A binding site built from helices and the loops beside them poses a mixed chemical problem: a binder must cover exposed nonpolar side chains while leaving nearby charges either solvated or paired. Here such a site, bearing several acidic residues, lay on a DUF982 domain-containing protein, and the binder was a nanobody (VHH).

Target sequence: MNTPWTKPVVISIGDPPVETAIETTQGAAWAMIEDWPVEDGTALDRALTVCAAVDAGKSKPEDARKAFVEAAKEAHILVRA

Starting nanobody: QVQLQESGGGLVQAGGSLRLSCTTSGRTFSLLIMSWFRQAPGEEREFVGAISKKGGIAYYADSVKGRFTISRDNAKNTFYLQMNSLKTEDTAVYYCAAIDSESRSFNLFNPDYWGQGTQVTVSS

In silico complex, binder last:
């Protein structure tokens, strides 16, 4: 269920900001729910929805990765994809 | 231990609205990530939506997006699901669920604590 992505996504989160590698759909969901620097956004909302779909077996883990990258771009915290 | 109690379920006509409530006890409410799930007869349990501890971030399954709104009132230790534009497909037992963020749950979509459920029936 928590299958590692083929390539991690590195984001800058926290106070002070720390580069953090996100490797799984669950790690992405936790980051977006608890660590995100903004409270809303179209890409954020879509990424959380895709993570739920992956957990339900209705989407692939790589779909969550793609959506998470877009959410990180939207929030201006993407370091490396 | 966290105890969860749903209320507000019932029979409603398609196109109608219903508001569910969930109250908690046994743990500080503001430390809980709260979510709603539902289960129709013969189906697997389905994620409906969740809200962050402070209420700043809420997210939803595609099937309910734009129709359902999740909110929380930390002063009243109460978590809500506002359901609008109800469809017969929304008929299910609705469960309030919680993740204790201090207990470090691995899976945001498999919560630690569950209510007993409240029936929502949408008639055509």
């Amino acid at each position: 269920m928590n299958t590692p992505w083929t390539k991690p996504v590195v984001i800058s989160i926290g106070d002070p900001p720390v580069e953090t590698a996100i490797e799984t759909t669950q790690g992405a969901a936790w980051a977006m729910i608890e660590d995100w620097p903004v409270e809303d956004g179209t890409a954020l909302d879509r990424a959380l929805t895709v993570c739920a779909a992956v957990d339900a077996g209705k989407s692939k883990p790589e779909d969550a990765r793609k959506a998470f990258v877009e959410a990180a771009k939207e929030a201006h915290i993407l370091v490396r994809a | 231990q966290v105890q969860l109690q749903e209320s507000g379920g019932g029979l409603v006509q398609a196109g109608g609205s219903l508001r569910l409530s969930c109250t908690t006890s046994g743990r500080t409410f503001s430390l809980l990530i709260m979510s709603w799930f539902r289960q129709a007869p013969g189906e697997e349990r389905e994620f409906v939506g969740a809200i962050s501890k402070k209420g700043g971030i809420a997210y939803y399954a595609d099937s309910v997006k734009g129709r359902f709104t999740i909110s929380r009132d930390n002063a009243k230790n109460t978590f809500y699901l506002q359901m609008n534009s109800l469809k017969t497909e929304d008929t299910a037992v609705y469960y309030c669920a919680a993740i204790d963020s201090e207990s470090r749950s691995f899976n945001l979509f498999n919560p630690d604590y569950w209510g007993q459920g409240t029936q929502v029936t949408v008639s055509s």

Every structure and binding outcome described here was computed, not measured. Residues are numbered sequentially along each chain, not by an antibody scheme. A script chose the substitutions, making each mutant from the working design, the best nanobody up to that point.

The first mutant, I33A, shortened a CDR1 isoleucine that rested against target Trp30 and Glu34. Predicted binding was lower, and the starting design was retained. The mutant could not be placed reliably on the target, but alanine probably left too little side chain to cover the tryptophan ring.

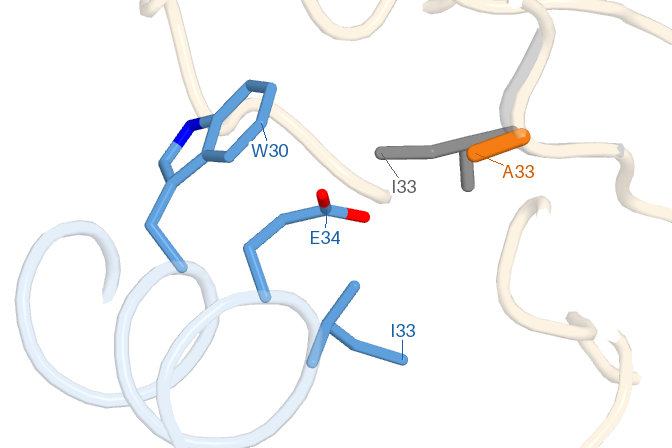
I33A is shown near target Trp30, Ile33 and Glu34, with the old side chain gray, the new one orange and target residues blue. Each close-up shows one of several predicted models, with close polar atoms joined by dashes; the text counts only contacts that most of the models share.

L108A trimmed a CDR3 leucine that touched target Ala29, Trp30 and Ile33. With this change, binding was expected to be far better, and the mutant became the working design. Ala108 kept only the Trp30 contact, while binder Ile57 gained target Ile33 and binder Tyr59 gained Ala29 and Cys51. In this background, the smaller residue may have let CDR2 settle closer, outweighing the loss of salt bridges to target Glu34 and Asp45.

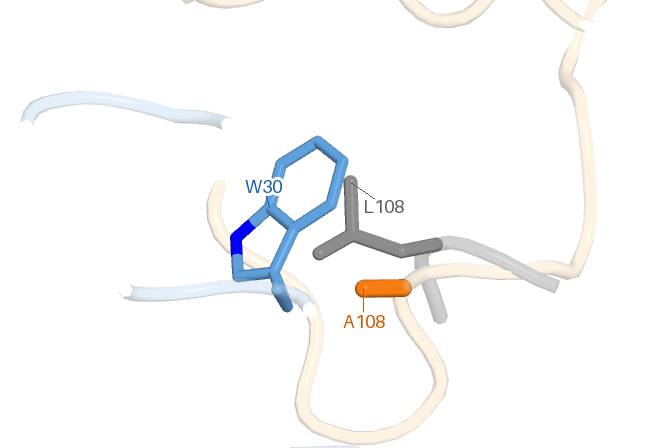
L108A is shown beside target Trp30.

I99M put a flexible methionine in place of a CDR3 isoleucine lying against target Trp30. The prediction showed neither gain nor loss, so Ile99 stayed. Methionine met the same ring, suggesting that either nonpolar shape could serve.

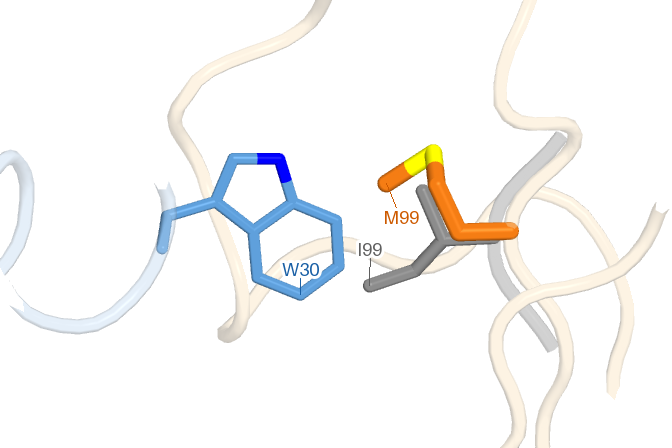
I99M is shown beside target Trp30.

S52T in CDR2 came with I99V and R104N in CDR3. Ser52 had grazed target Ile33, Ile99 had leaned on Trp30, and Arg104 had just reached Asp35. Together they were predicted to disfavor binding strongly and were discarded. No dependable pose emerged, and no single substitution could be blamed.

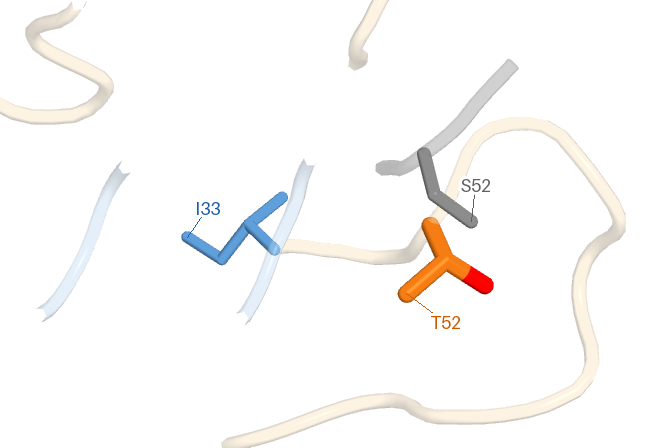
S52T is shown beside target Ile33.

G56R added a long, positive side chain where a CDR2 glycine skimmed target Glu39. Estimated affinity was far below that of the working design. Yet Arg56 formed a salt bridge with Glu39, so the contacts did not explain the result. The loop may have needed glycine's backbone freedom, and exposed charge pairs often contribute little in water.

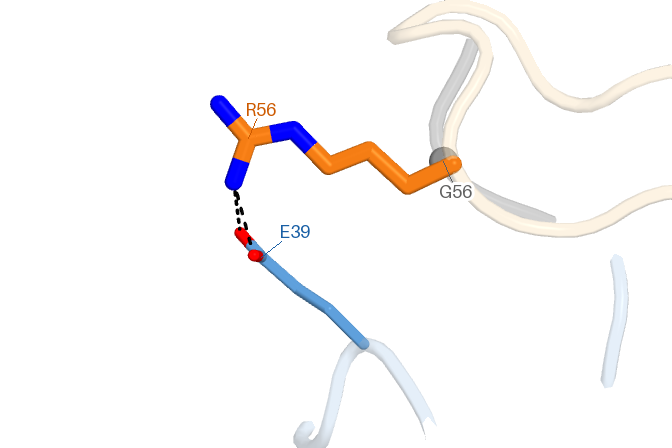
G56R is shown beside target Glu39.

F109M removed a CDR3 aromatic ring that lay against target Gln26. Compared with the working design, modelled binding was weaker. Met109 only brushed target Gln26 and Asp55, and binder Asp62 lost touch with Ala56. A flexible chain was probably a poor stand-in for a flat, rigid ring.

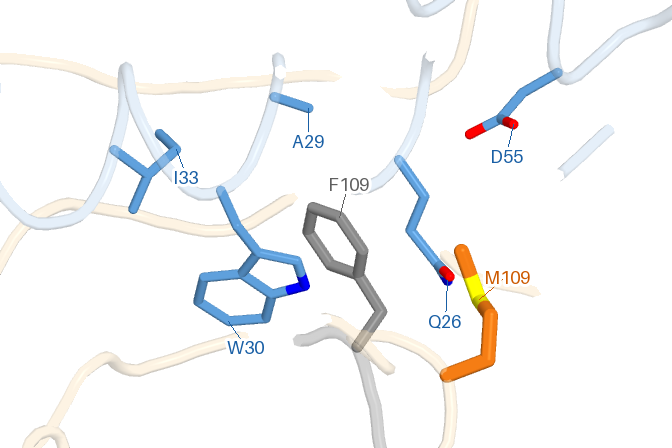
F109M is shown among target Gln26, Ala29, Trp30, Ile33 and Asp55.

I57S placed a small polar residue in CDR2, where isoleucine had contacted target Met32, Ile33, Glu39 and Leu44. Computed binding was much lower. The mutant's placement was uncertain, but serine presumably could not cover this largely hydrophobic patch.

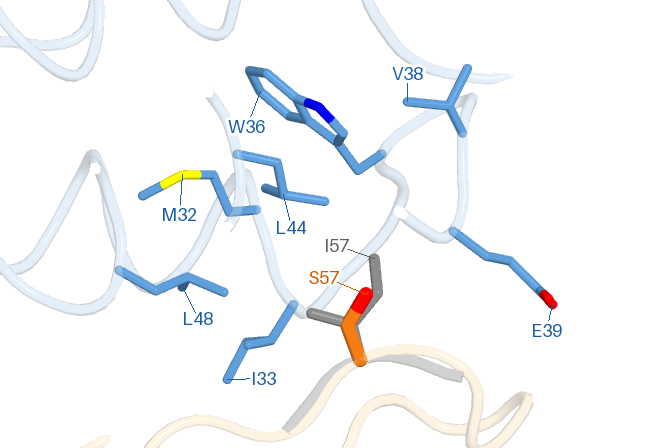
I57S is shown with target residues including Met32, Ile33, Glu39 and Leu44.

I57V took just one carbon from the same isoleucine, facing the same patch. Binding was expected to be comparable, and Ile57 remained. Val57 held only the Glu39 contact, but binder Ser52 now met target Ile33 and binder Phe106 met Trp30. Keeping a branched nonpolar residue, perhaps helped by these new contacts, seemed sufficient.

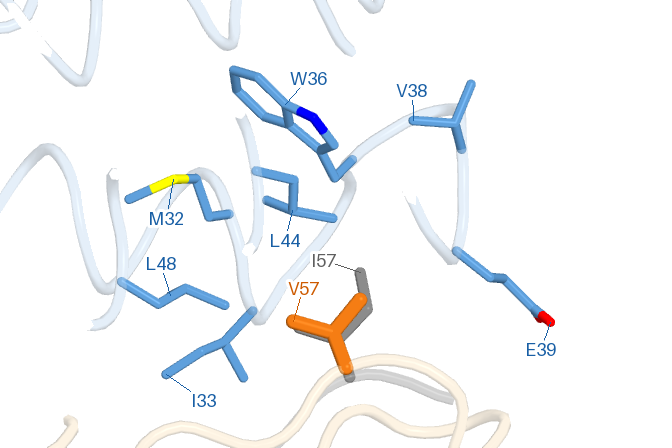
I57V is shown with target residues including Met32, Ile33, Glu39 and Leu44.

F106G removed a CDR3 phenylalanine side chain that had no consistent target contact. The mutant was predicted to bind better and became the working design, carrying L108A with it. Gly106 touched target Trp30 only lightly, and binder Ile57 lost target Ile33, so the contacts offered no clear explanation. Shedding an idle ring or freeing the backbone may have helped CDR3 fit.

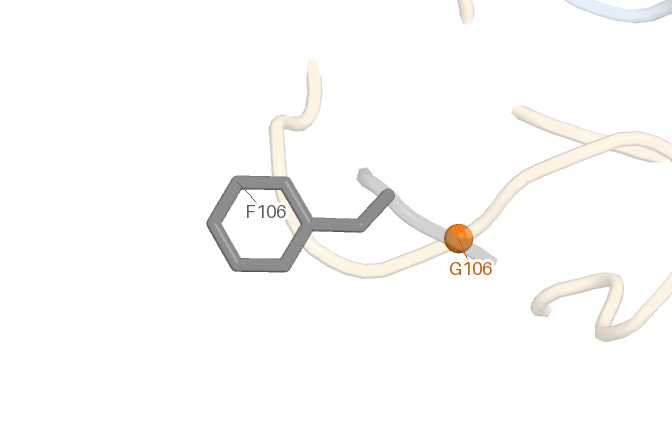
F106G is shown with no target residue near enough to draw.

N107S shortened a CDR3 asparagine that sat against target Trp30. The change disfavored binding in the prediction and was set aside. Ser107 still met Trp30, leaving the cause unclear, although asparagine's amide may have fitted the ring better.

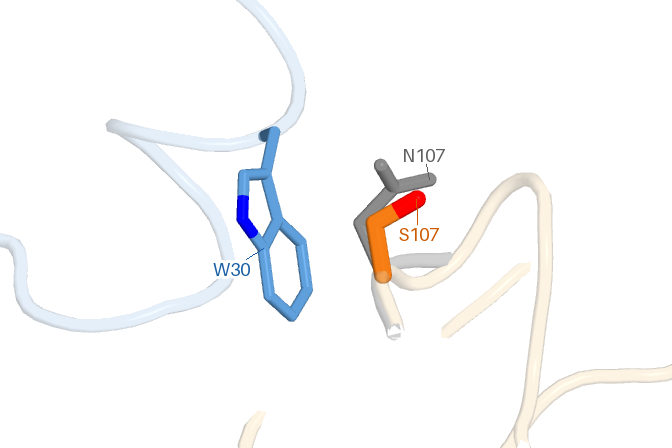
N107S is shown beside target Trp30.

K54N, I57W and Y59W were combined in CDR2. Lys54 had touched target Glu39, and Ile57 had touched Met32, Glu39 and Leu44. Tyr59 had spanned target Ala29, Ile33, Leu48, Cys51 and Ala52, hydrogen bonding to the backbone of the last two. Affinity was estimated to be far lower than the working design's. No trustworthy pose was found. Two tryptophans might have overcrowded the interface, though their effects could not be separated from the lost lysine charge.

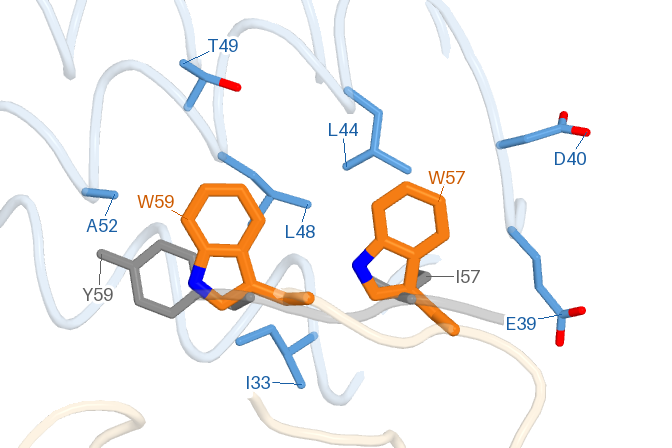
I57W and Y59W are shown with target residues including Ile33, Glu39, Leu44, Leu48 and Ala52.

I51Y enlarged a CDR2 residue that made only glancing contact with target Ile33. Against the working design, predicted binding was far weaker. Without a reliable pose the cause remained open, but this position usually points into a nanobody's core, where tyrosine could have distorted the loop's support.

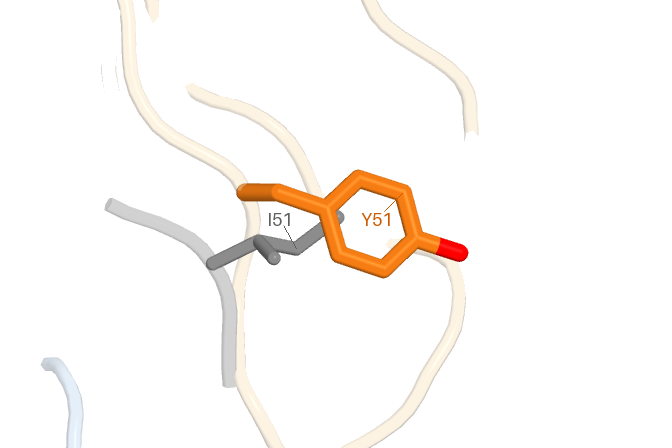
I51Y is shown with no target residue within drawing range.

S52F, G56D and G106A changed residues that lightly touched target Ile33, Glu39 and Trp30, respectively. For this mutant, computed binding was much lower. The pose shifted: Phe52 reached target Ile33 and Leu48, Asp56 had no lasting partner, and the binder's Ile33 left target Trp30 and Glu34. Added bulk, repulsion from Glu39 or the loss of two glycines could each have contributed.

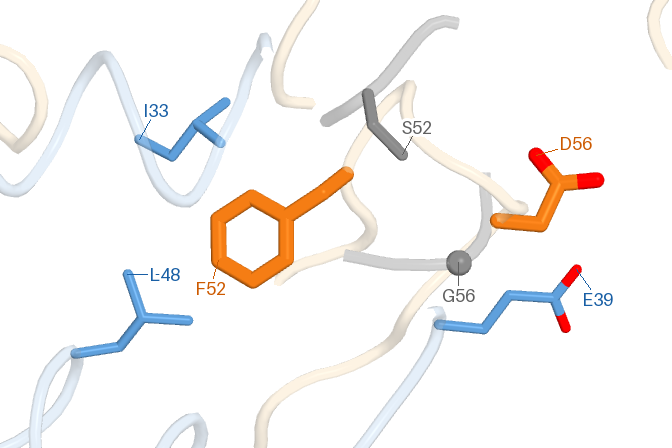
S52F and G56D are shown with target Ile33, Glu39 and Leu48.

F109H offered a smaller, more polar ring where phenylalanine now contacted target Gln26 and Ala29. With histidine, binding was expected to be far poorer. His109 kept Gln26 but not Ala29, and binder Tyr59 lost its hydrogen bond to the backbone of target Ala52. Aromatic character alone was apparently not enough.

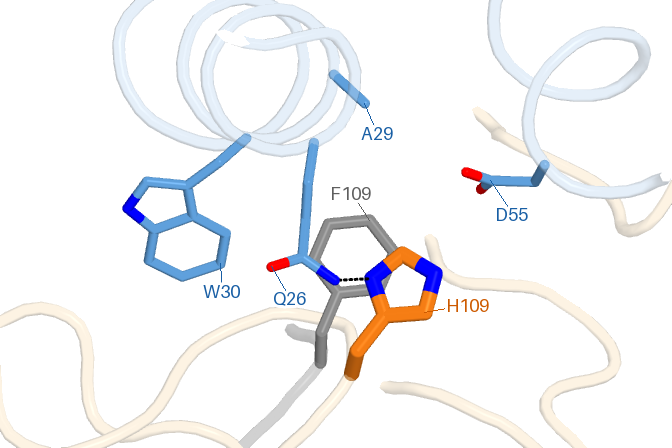
F109H is shown among target Gln26, Ala29, Trp30 and Asp55.

N107L exchanged the asparagine against target Trp30 for a nonpolar residue of similar size. The mutant was predicted to bind worse and was dropped. Leu107 found no stable contact, and binder Tyr59 again lost its bond to target Ala52. Taken with the serine result, this suggested that asparagine's size and polarity both mattered.

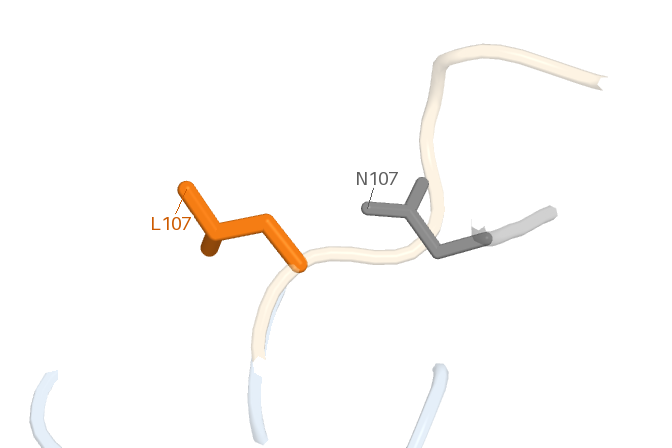
N107L is shown with no target residue close enough to include.

F109T put a short, branched, polar residue in place of the ring touching target Gln26 and Ala29. It was computed to disfavor binding heavily. Thr109 scarcely reached Gln26, binder Asn107 left target Trp30, and the same Tyr59 hydrogen bond disappeared. Threonine was probably too short to support this part of the interface.

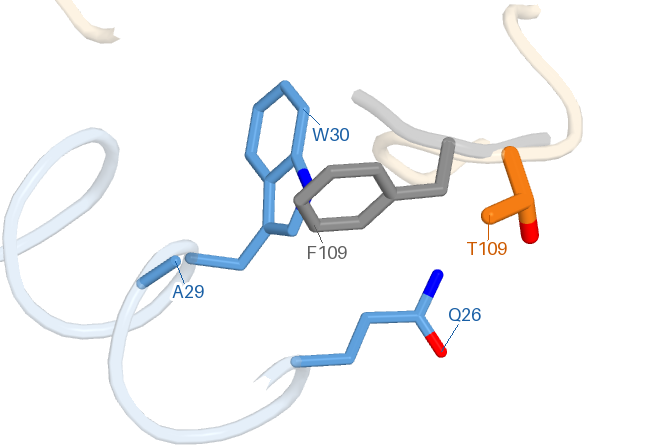
F109T is shown with target Gln26, Ala29 and Trp30.

F109L replaced that ring, against target Gln26 and Ala29, with an aliphatic side chain. Estimated affinity fell far short of the working design's. Leu109 only grazed Gln26, the Tyr59 bond was lost again, and framework residues Asp62 and Lys65 parted from target Ala52 and Thr49. Hydrophobicity evidently could not make up for the ring's reach and shape.

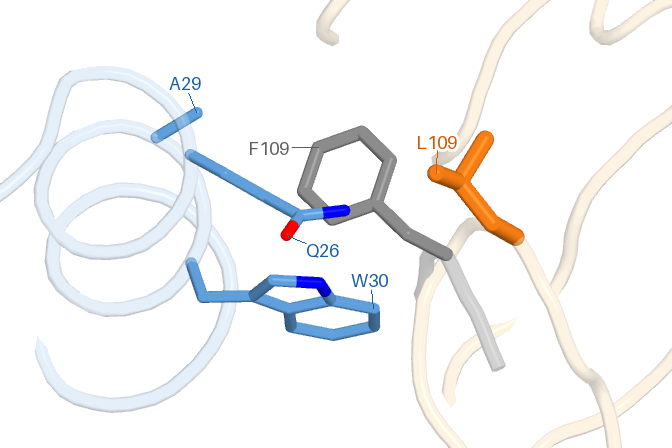
F109L is shown with target Gln26, Ala29 and Trp30.

K53R in CDR2 was combined with A108L, which restored the original leucine, and F109Y. Lys53 had no persistent contact, Ala108 touched target Trp30, and Phe109 touched Gln26 and Ala29. Relative to the working design, modelled binding was stronger, and all three were carried forward. Arg53 formed a salt bridge with target Asp35 and a hydrogen bond to the Glu34 backbone. Leu108 covered target Ala29 and Trp30, while Tyr109 kept Gln26 and hydrogen bonded to Asp55. The new polar links plausibly suited these acidic residues, but no substitution could be credited alone.

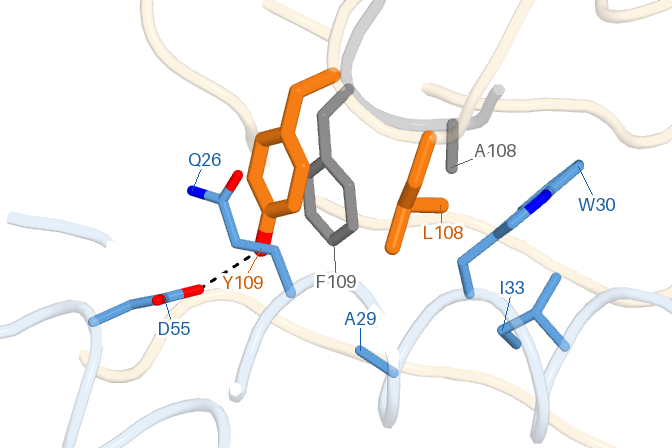
F109Y and A108L are shown among target Gln26, Ala29, Trp30, Ile33 and Asp55.

G56S, Y59A and N107G altered the glycine near target Glu39, the tyrosine bridging target helices from Ala29 and Ile33 to Leu48, Cys51 and Ala52, and the asparagine on Trp30. Predicted binding was much lower, and the mutant was not kept. Ala59 retained only Leu48, Gly107 made only faint contacts, and binder Arg53 lost its salt bridge. Removing the tyrosine was a plausible cause, although other changes at positions 56 and 107 had also been costly.

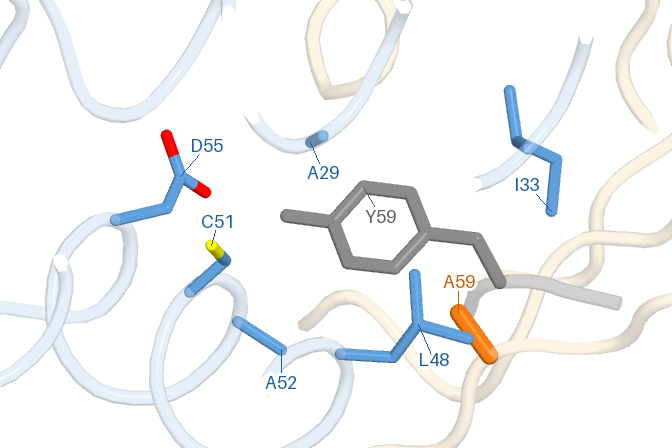
Y59A is shown among target Ala29, Ile33, Leu48, Cys51, Ala52 and Asp55.

The best design overall differed from the start by K53R, F106G and F109Y. It was predicted to bind far better than the starting nanobody, with a confidently modelled interface.

Final nanobody: QVQLQESGGGLVQAGGSLRLSCTTSGRTFSLLIMSWFRQAPGEEREFVGAISRKGGIAYYADSVKGRFTISRDNAKNTFYLQMNSLKTEDTAVYYCAAIDSESRSGNLYNPDYWGQGTQVTVSS

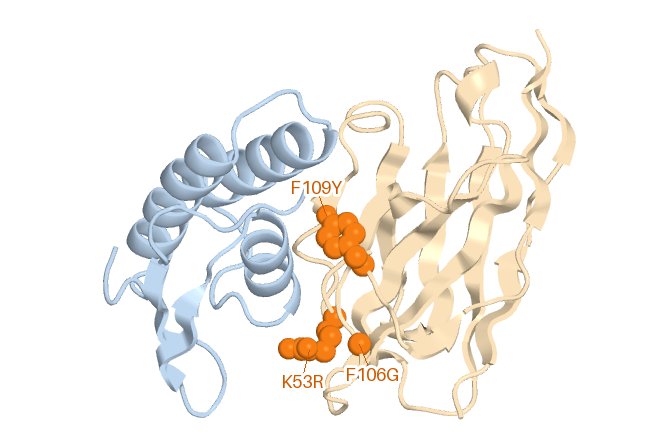
The final complex is shown with the target pale blue, the binder pale orange and the side chains that differ from the start as orange spheres.

The predictions favored a binder that covered two nonpolar areas. Target Trp30 was surrounded by binder Ile33, Ile99, Asn107 and Leu108. Methionine was tolerated at 99, asparagine was preferred at 107, and glycine beat phenylalanine at neighboring 106. Position 108 remained unsettled, since alanine helped greatly on its own but leucine returned within an improved combination. The second area, around target Ile33, Leu44 and Leu48, suited a branched nonpolar residue at binder position 57 alongside the wide-reaching Tyr59.

At 109, the models favored a six-membered aromatic ring. The best design also paired polar groups around the site: binder Tyr59 and Tyr109 with target Asp55, binder Arg53 with target Asp35, and binder Asp62 with target Lys58. The predictions argued against alanine at binder position 33, serine at 57, tyrosine at 51, and smaller or nonaromatic residues at 109. They also favored leaving Gly56 alone, even when a replacement offered a salt bridge.